Biochemist: The target is the glucose-specific PTS system component IIC/IIB/IIA from Bacillota, possibly just one domain of it.

Target sequence: MFLKFKKEEDICSPINGTVKPITEAPDPAFSQKMMGDGFCVEPEDGVVVSPVKGTVATVFPTKHAVGITTKKGLELIIHFGMETVSLNGEGFTALVEAGDKVDVGDELLKVDIEKIKDKVPSLVTPVVVSNAEGKTFDLVKEGKVNRGEVVLKVK

Starting binder: QSKYLLYVGRDEDGNMIFTAFARDDEEIIRRARERIERIIRKNNLELLAFAEIPEGDYVNVIALVRQR

A model of the two together, with the target as the first chain:
Amino acid sequence: MFLKFKKEEDICSPINGTVKPITEAPDPAFSQKMMGDGFCVEPEDGVVVSPVKGTVATVFPTKHAVGITTKKGLELIIHFGMETVSLNGEGFTALVEAGDKVDVGDELLKVDIEKIKDKVPSLVTPVVVSNAEGKTFDLVKEGKVNRGEVVLKVK
Amino acid sequence: QSKYLLYVGRDEDGNMIFTAFARDDEEIIRRARERIERIIRKNNLELLAFAEIPEGDYVNVIALVRQR
Repeated sequence: MFLKFKKEEDICSPINGTVKPITEAPDPAFSQKMMGDGFCVEPEDGVVVSPVKGTVATVFPTKHAVGITTKKGLELIIHFGMETVSLNGEGFTALVEAGDKVDVGDELLKVDIEKIKDKVPSLVTPVVVSNAEGKTFDLVKEGKVNRGEVVLKVK
Repeated sequence: QSKYLLYVGRDEDGNMIFTAFARDDEEIIRRARERIERIIRKNNLELLAFAEIPEGDYVNVIALVRQR
């Protein structure tokens, strides 16, 4: 008995903004794919929704990052901005907690961009699959996107 | 299924700080450590310091590294 089949999983933009390849992230830990493969978004506003259907694995205590696991086992990290851990939660409100089930478009975080934008080097927001080994990543959208729009296909 | 959140930061000299924020569970901490070790190896990074620091119900598994 043998089975193998690849069914791609869609990853949507969690944020209204501008999608770029992850290699354009302004931090080598992301741009060199050390954290995984994916894309990044320059946010237009501070509403962050789930890019996938899955389960919230972790909300970082400072609320700048959320981990989500899909049913097929993709492990996503949404990391709002660069060096945003230094804000100690200022400007971030988490709307979910670990264990919560989410669908595409369910609100995860609200970020007061006006409060934080001048306190960090960038608001560019990586969305990466941290267990990227052996997977193929197809960035199907660049440029202007709305929340919930498919950006990346993973197979 | 992963039970830790991986993060990267910087020290004042610009070195990378990889942190895995793990529940205080020996197996989860082991997976977090192994993930950081894999990042270091696959990216040819230089390990400058390593620590596992308890924080409430969690452990921060931390590696300070620099690109060679």

Structural biologist: Every structure here is modelled, and every verdict on binding is a prediction rather than a measurement.

Biochemist: The first candidate changes the binder by F18->H/K42->R. Strand residue F18 rests on target A29, M34 and M35, while helix residue K42 pairs with target E133. Is this a predicted upgrade or downgrade?

Structural biologist: A downgrade, with no reliable placement on the target. Polar histidine may suit that greasy patch poorly, though the changes aren't separated. The start remains our reference, the best design so far.

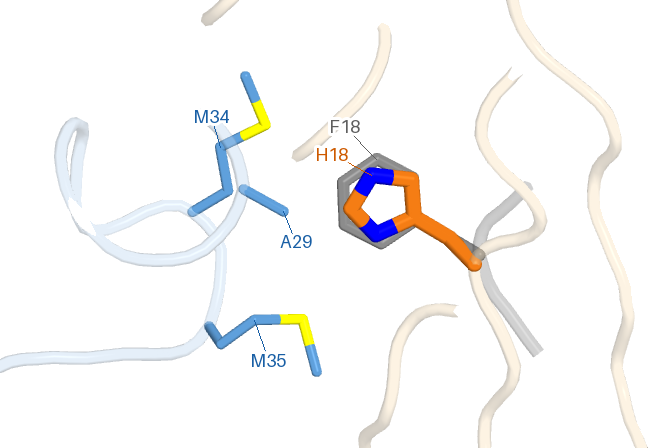
F18->H near target A29, M34 and M35, with the old side chain gray, the new orange and target residues blue. These views use one predicted model apiece and draw its polar contacts as dashes; only those that persist from model to model count as bonds in the text.

Biochemist: Binder L6 touches target M35, M16 touches target P28 and M34, and R35 hydrogen-bonds to the target backbone at M35 and S130. How does L6->I/M16->I/R35->K look?

Structural biologist: Predicted binding is about unchanged, so the reference stays. These conservative replacements keep target M35, M34 and S130 respectively, and the lost contacts apparently matter little.

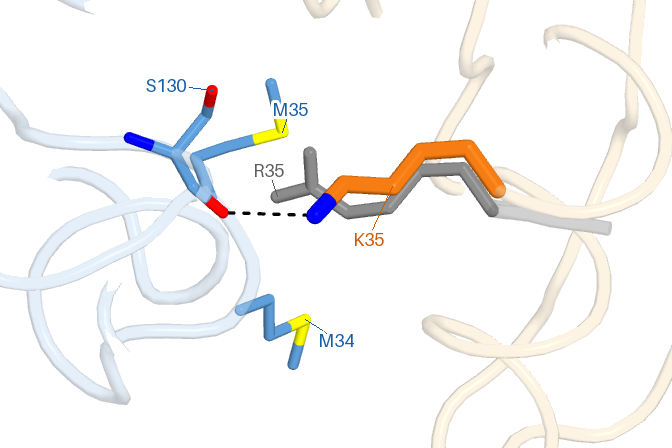
R35->K beside target M34, M35 and S130.

Biochemist: Binder K3 grazes target T58, R23 has no lasting partner, and K42 has its salt bridge. Would K3->G/R23->Y/K42->R impair recognition?

Structural biologist: No, predicted recognition improves, making this the reference. None of the new residues holds the target, but the binder repositions and its Y4 meets target A57, T58 and G67. The benefit may be indirect.

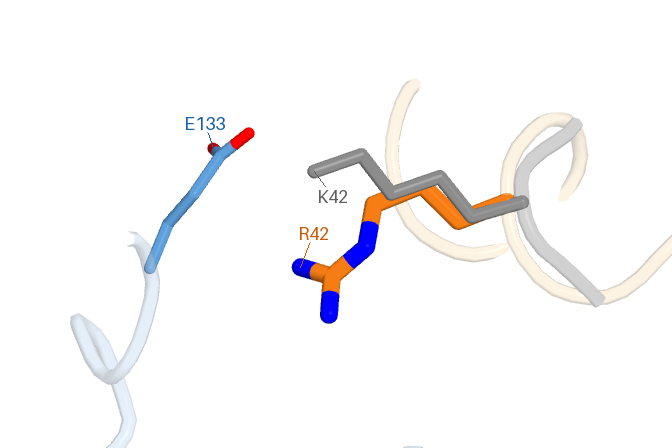
K42->R with target E133.

Biochemist: Binder Y4 now also reaches target E75 and I77 and hydrogen-bonds to T69. L6 contacts target F60, H64, A65 and H79, and M16 target M34. Your verdict on Y4->K/L6->R/M16->Q?

Structural biologist: A major predicted hindrance, leaving no trustworthy pose. Charged and polar groups probably cannot replace that much nonpolar packing.

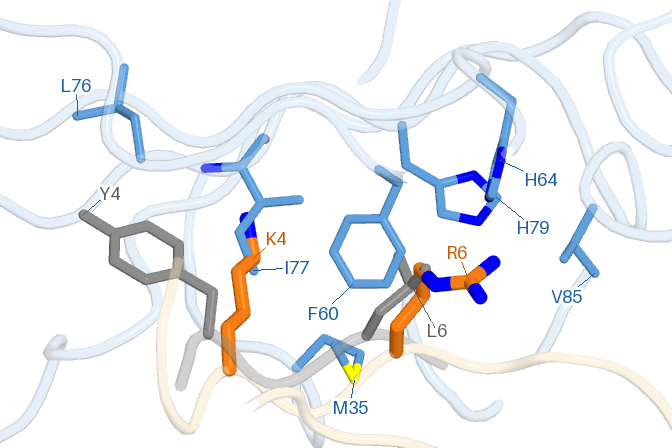
Y4->K/L6->R laid onto the earlier pose, near target F60, H64, I77 and H79.

Biochemist: On the binder's helix, R38 pairs with target E133 and N43 touches target M34. What does R38->N/N43->T do to recognition?

Structural biologist: It suffers in the prediction. Threonine keeps target M34, but neutral asparagine gives up the salt bridge, and binder Q67 loses target Q32. Either loss could contribute.

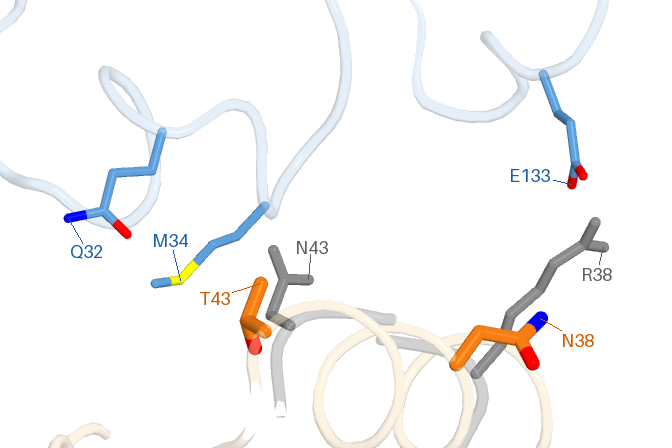
R38->N/N43->T near target Q32, M34 and E133.

Biochemist: Binder F21 touches target P61, R35 now pairs with target E75, and Y4 lies across target A57, T58 and G67. Does Y4->I/F21->Y/R35->Y outperform the reference?

Structural biologist: No, it is predicted to underperform. The binder moves, and although Y21 adds target F60, I4 only brushes target T58 and the salt bridge disappears. Those losses plausibly outweigh the gain.

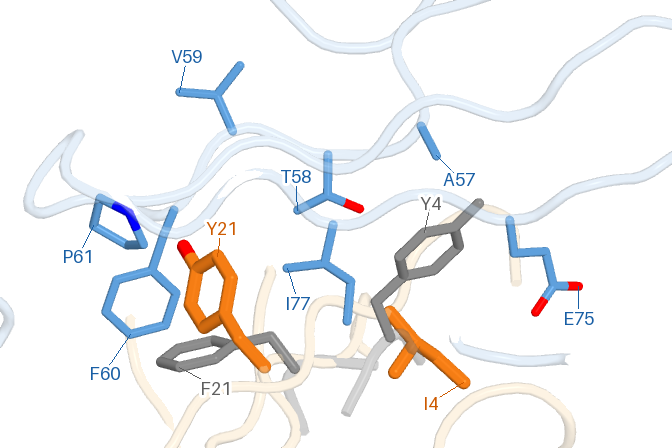
Y4->I/F21->Y near target A57, T58, F60 and P61.

Biochemist: In the binder's first strand, L5 touches target M35 and V8 touches target V85. Is L5->V/V8->A an upgrade or a downgrade?

Structural biologist: A predicted upgrade, and the new reference. Both smaller residues make only glancing contact, while binder S2 gains target A57. Less bulk may help the strand settle, but the contacts don't establish that.

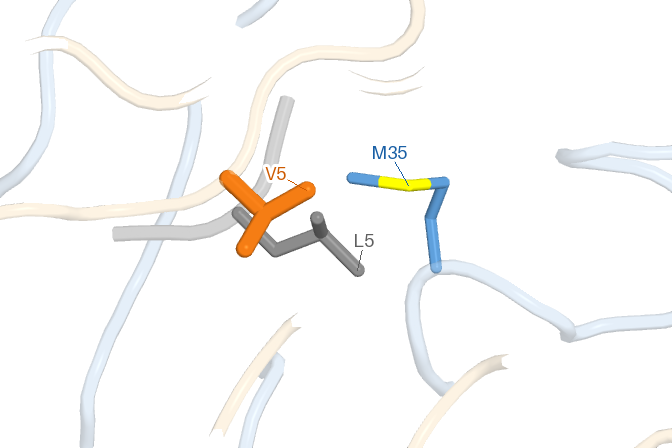
L5->V beside target M35.

Biochemist: How does Y4->R/R38->K/N43->Q look? Binder Y4 retains its broad patch, R38 skims target E133, and N43 touches target M34.

Structural biologist: Poor; predicted binding deteriorates. Yet R4 hydrogen-bonds to target T69 and nearby backbone, K38 pairs with target E133, and Q43 keeps target M34. Lost contacts with target A57, T58 and V59, including hydrogen bonds from binder Q1 and S2, may cost more.

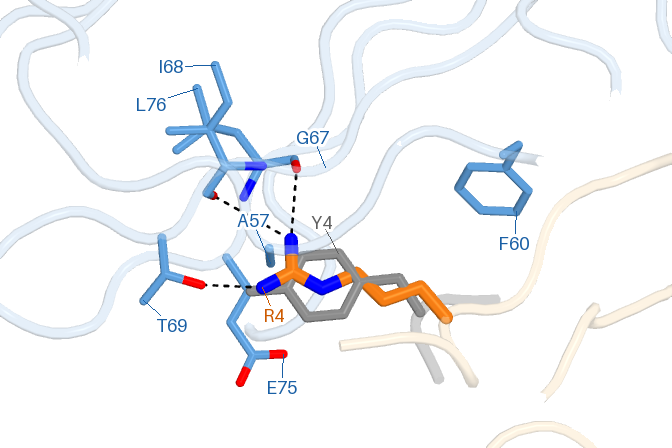
Y4->R near target A57, G67, T69 and E75.

Biochemist: Binder Y7 lies against target A29, F30 and M35, hydrogen-bonding to D27 and, through its backbone, H79. Y7->S would impair recognition: true?

Structural biologist: Not true; predicted recognition improves greatly, and this becomes the reference. Serine touches target F60 and hydrogen-bonds to H64 and H79. The binder reseats, bringing its V5 onto target T58, F60 and G67. Despite its many contacts, the ring probably obstructed this arrangement.

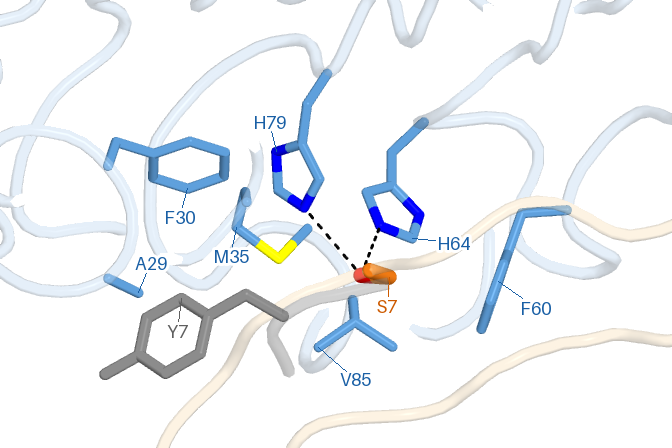
Y7->S among target F30, M35, F60, H64 and H79.

Biochemist: Binder V5 also reaches target V66 and I77, I39 touches target M34, and E55 touches target P61. Does V5->F/I39->M/E55->V help or hinder?

Structural biologist: It hinders badly in the model. M39 keeps its partner and V55 has none. F5 leaves target F60 and V66 for A57 and E75, suggesting the ring is too large for valine's site.

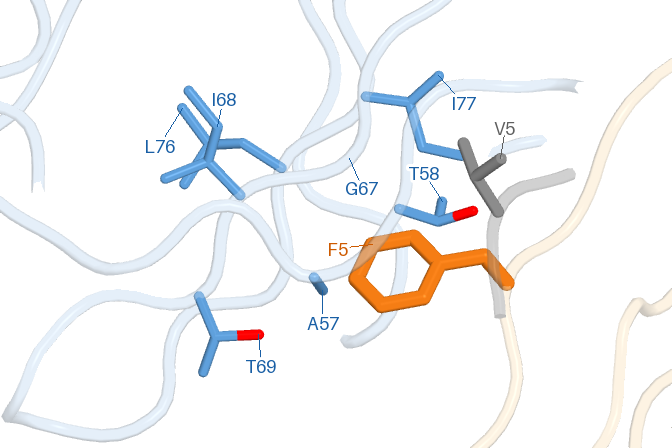
V5->F near target A57, T58, G67 and I77.

Biochemist: Binder S7 bonds to the target histidines, G9 grazes target V85, and R35 bonds to the target backbone at M34, M35 and S130. How does S7->I/G9->H/R35->K affect recognition?

Structural biologist: Predicted recognition improves, so we carry all three forward. I7 nestles against target F60, H64, H79 and V85, H9 meets V85, and K35 keeps S130. Binder R10 gains a backbone hydrogen bond to target E83. Fuller packing without tyrosine's bulk may explain it, though no change is isolated.

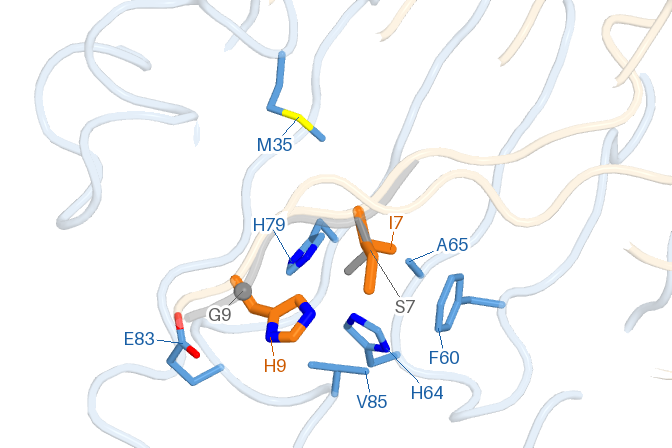
S7->I/G9->H near target F60, H64, H79 and V85.

Biochemist: Binder S2 touches target E75 and makes a backbone bond to T69. A8 fits against target F30 and M35, with a backbone bond to H79, and N43 touches target M34. Does S2->W/A8->T/N43->I beat the reference?

Structural biologist: No, it is predicted to fall far short, with no convincing pose. Added bulk at position 2 or 8 could crowd the backbone pairing.

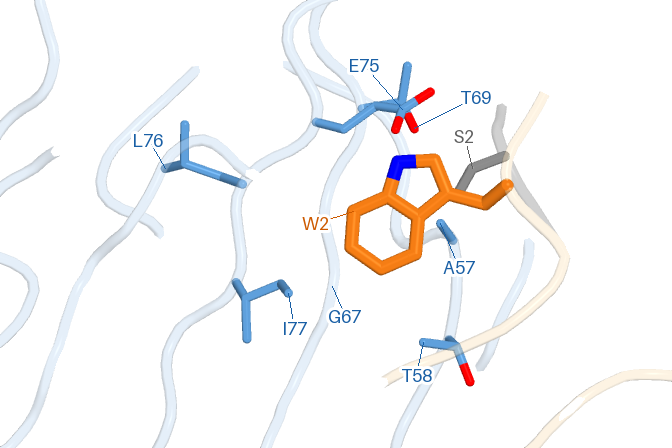
S2->W near target A57, T69 and E75.

Biochemist: In the binder's tail, Q67 hydrogen-bonds to target Q32. Is Q67->A an upgrade or a downgrade?

Structural biologist: A sideways move in the prediction, so the reference stays. That bond vanishes while binder Y58 gains one to target T58. The tail's bond seems dispensable.

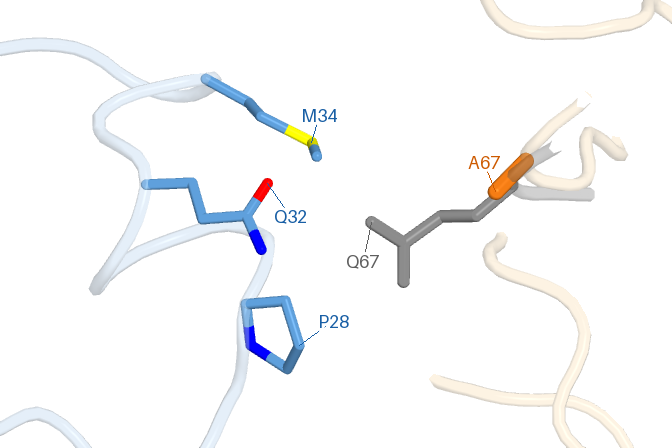
Q67->A near target P28, Q32 and M34.

Biochemist: Binder L6 touches target M35, H9 touches target V85, and F21 covers target F60 and P61. How does L6->K/H9->G/F21->V look?

Structural biologist: Very poor for predicted binding; the model cannot place it reliably. Putting charge beside methionine while shrinking the other side chains probably removes too much packing.

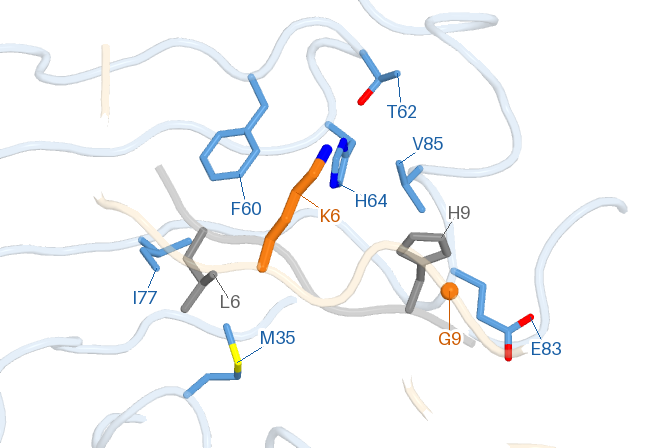
L6->K/H9->G near target M35, F60 and V85.

Biochemist: Binder Q1 hydrogen-bonds to target A57's backbone, F21 covers target F60 and P61, and Y58 skims target T58 and A98. Would Q1->E/F21->L/Y58->M impair recognition?

Structural biologist: Yes, severely, by the prediction. E1 loses the bond, M58 stays marginal, and binder V5 loses target V66 and I77. L21 keeps its partners, so loosening at the start of the first strand may be responsible.

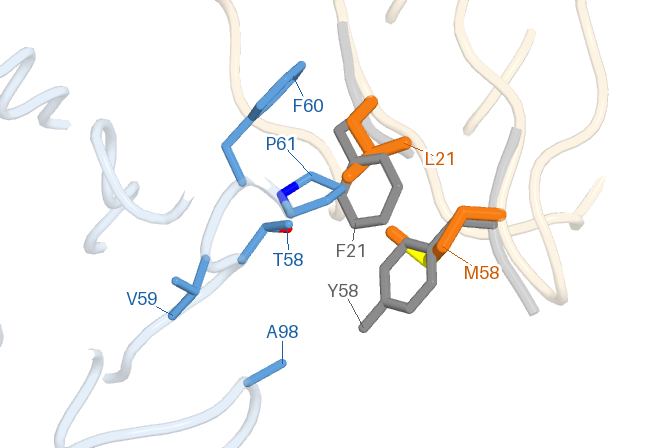
F21->L/Y58->M near target T58, F60, P61 and A98.

Biochemist: Binder G3 grazes target A57, while V5 and I7 both press against target F60 and the surface around it. Your verdict on G3->M/V5->Q/I7->Y?

Structural biologist: A large predicted hindrance. M3 finds no partner, and polar Q5 keeps only target T58 and G67. Y7 hydrogen-bonds to target T58 but abandons H64, H79 and V85, again suggesting tyrosine fits poorly here.

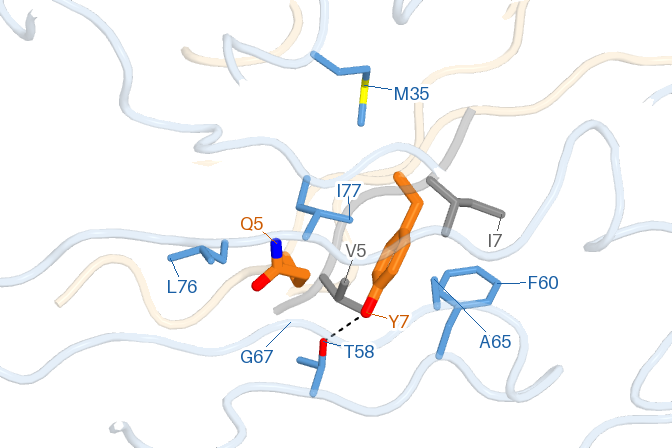
V5->Q/I7->Y near target T58, F60, G67 and I77.

Biochemist: Binder F18 rests on target A29, M34 and M35, N43 touches target M34, and Y58 skims target T58 and A98. What does F18->M/N43->S/Y58->V do?

Structural biologist: Predicted recognition suffers. S43 retains its contact, but M18 and V58 disengage. Since histidine at 18 also accompanied a decline, phenylalanine's nonpolar ring probably matters.

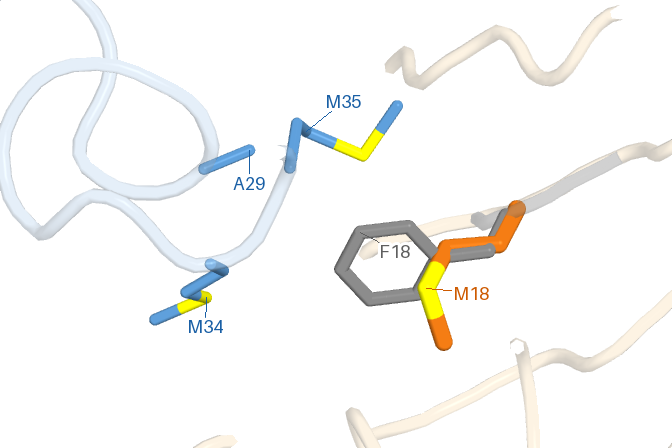
F18->M near target A29, M34 and M35.

Biochemist: Binder S2 touches target E75 and bonds through its backbone to T69. Does S2->A outperform the reference?

Structural biologist: No, predicted performance is on par, and we keep serine. Alanine merely brushes those residues, while binder Y58 gains a bond to target T58. The hydroxyl appears unnecessary.

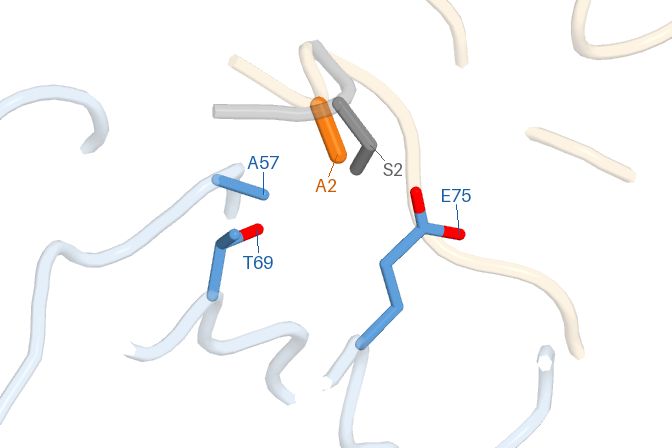
S2->A near target A57, T69 and E75.

Biochemist: Binder E55 grazes target P61. Is E55->Y an upgrade or a downgrade?

Structural biologist: Neither, in the prediction, so the reference stands. Tyrosine settles against target P61, but this probably peripheral contact adds little.

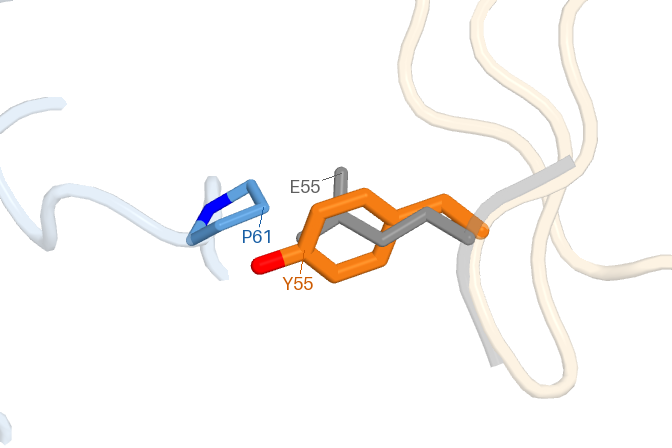
E55->Y beside target P61.

Biochemist: Which design is best overall?

Structural biologist: The one carrying K3->G/L5->V/Y7->I/V8->A/G9->H/R23->Y/R35->K/K42->R. It is predicted to bind far better than the start, with a confidently modelled interface.

Final binder: QSGYVLIAHRDEDGNMIFTAFAYDDEEIIRRAREKIERIIRRNNLELLAFAEIPEGDYVNVIALVRQR

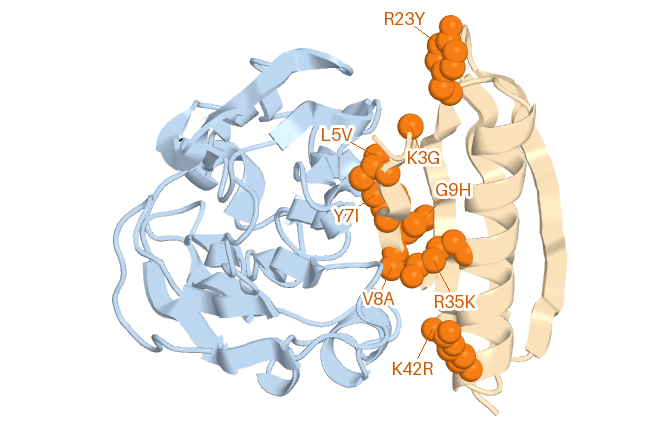
The whole final complex, with the target pale blue, the binder pale orange and changed side chains as orange spheres.

Biochemist: What does this target want from a binder?

Structural biologist: The predictions favor a closely fitted, mostly nonpolar first strand. That means compact V5 against target T58, F60 and I77, L6 against target M35, and I7 among target F60, H64, H79 and V85. Small A8 lies by target F30, its backbone bonded to H79, and H9 covers target V85.

On the second strand, they favor phenylalanines: F18 over target A29, M34 and M35, and F21 over target F60 and P61. Binder M16, I39, N43 and L45 surround target M34. Polar contacts complete the interface, with binder Q1 at target A57, R10 at target D27 and E83, K35 at target S130, and R42, in the final pose, at target E133.

They argue against tyrosine at 7 and, less certainly because those changes came in groups, against bulky or polar residues at 5, charge at 6, and extra bulk at 2 or 8. Binder positions 55 and 67 look tolerant. Throughout, how the strand sits seems to matter more than how many contacts one side chain makes.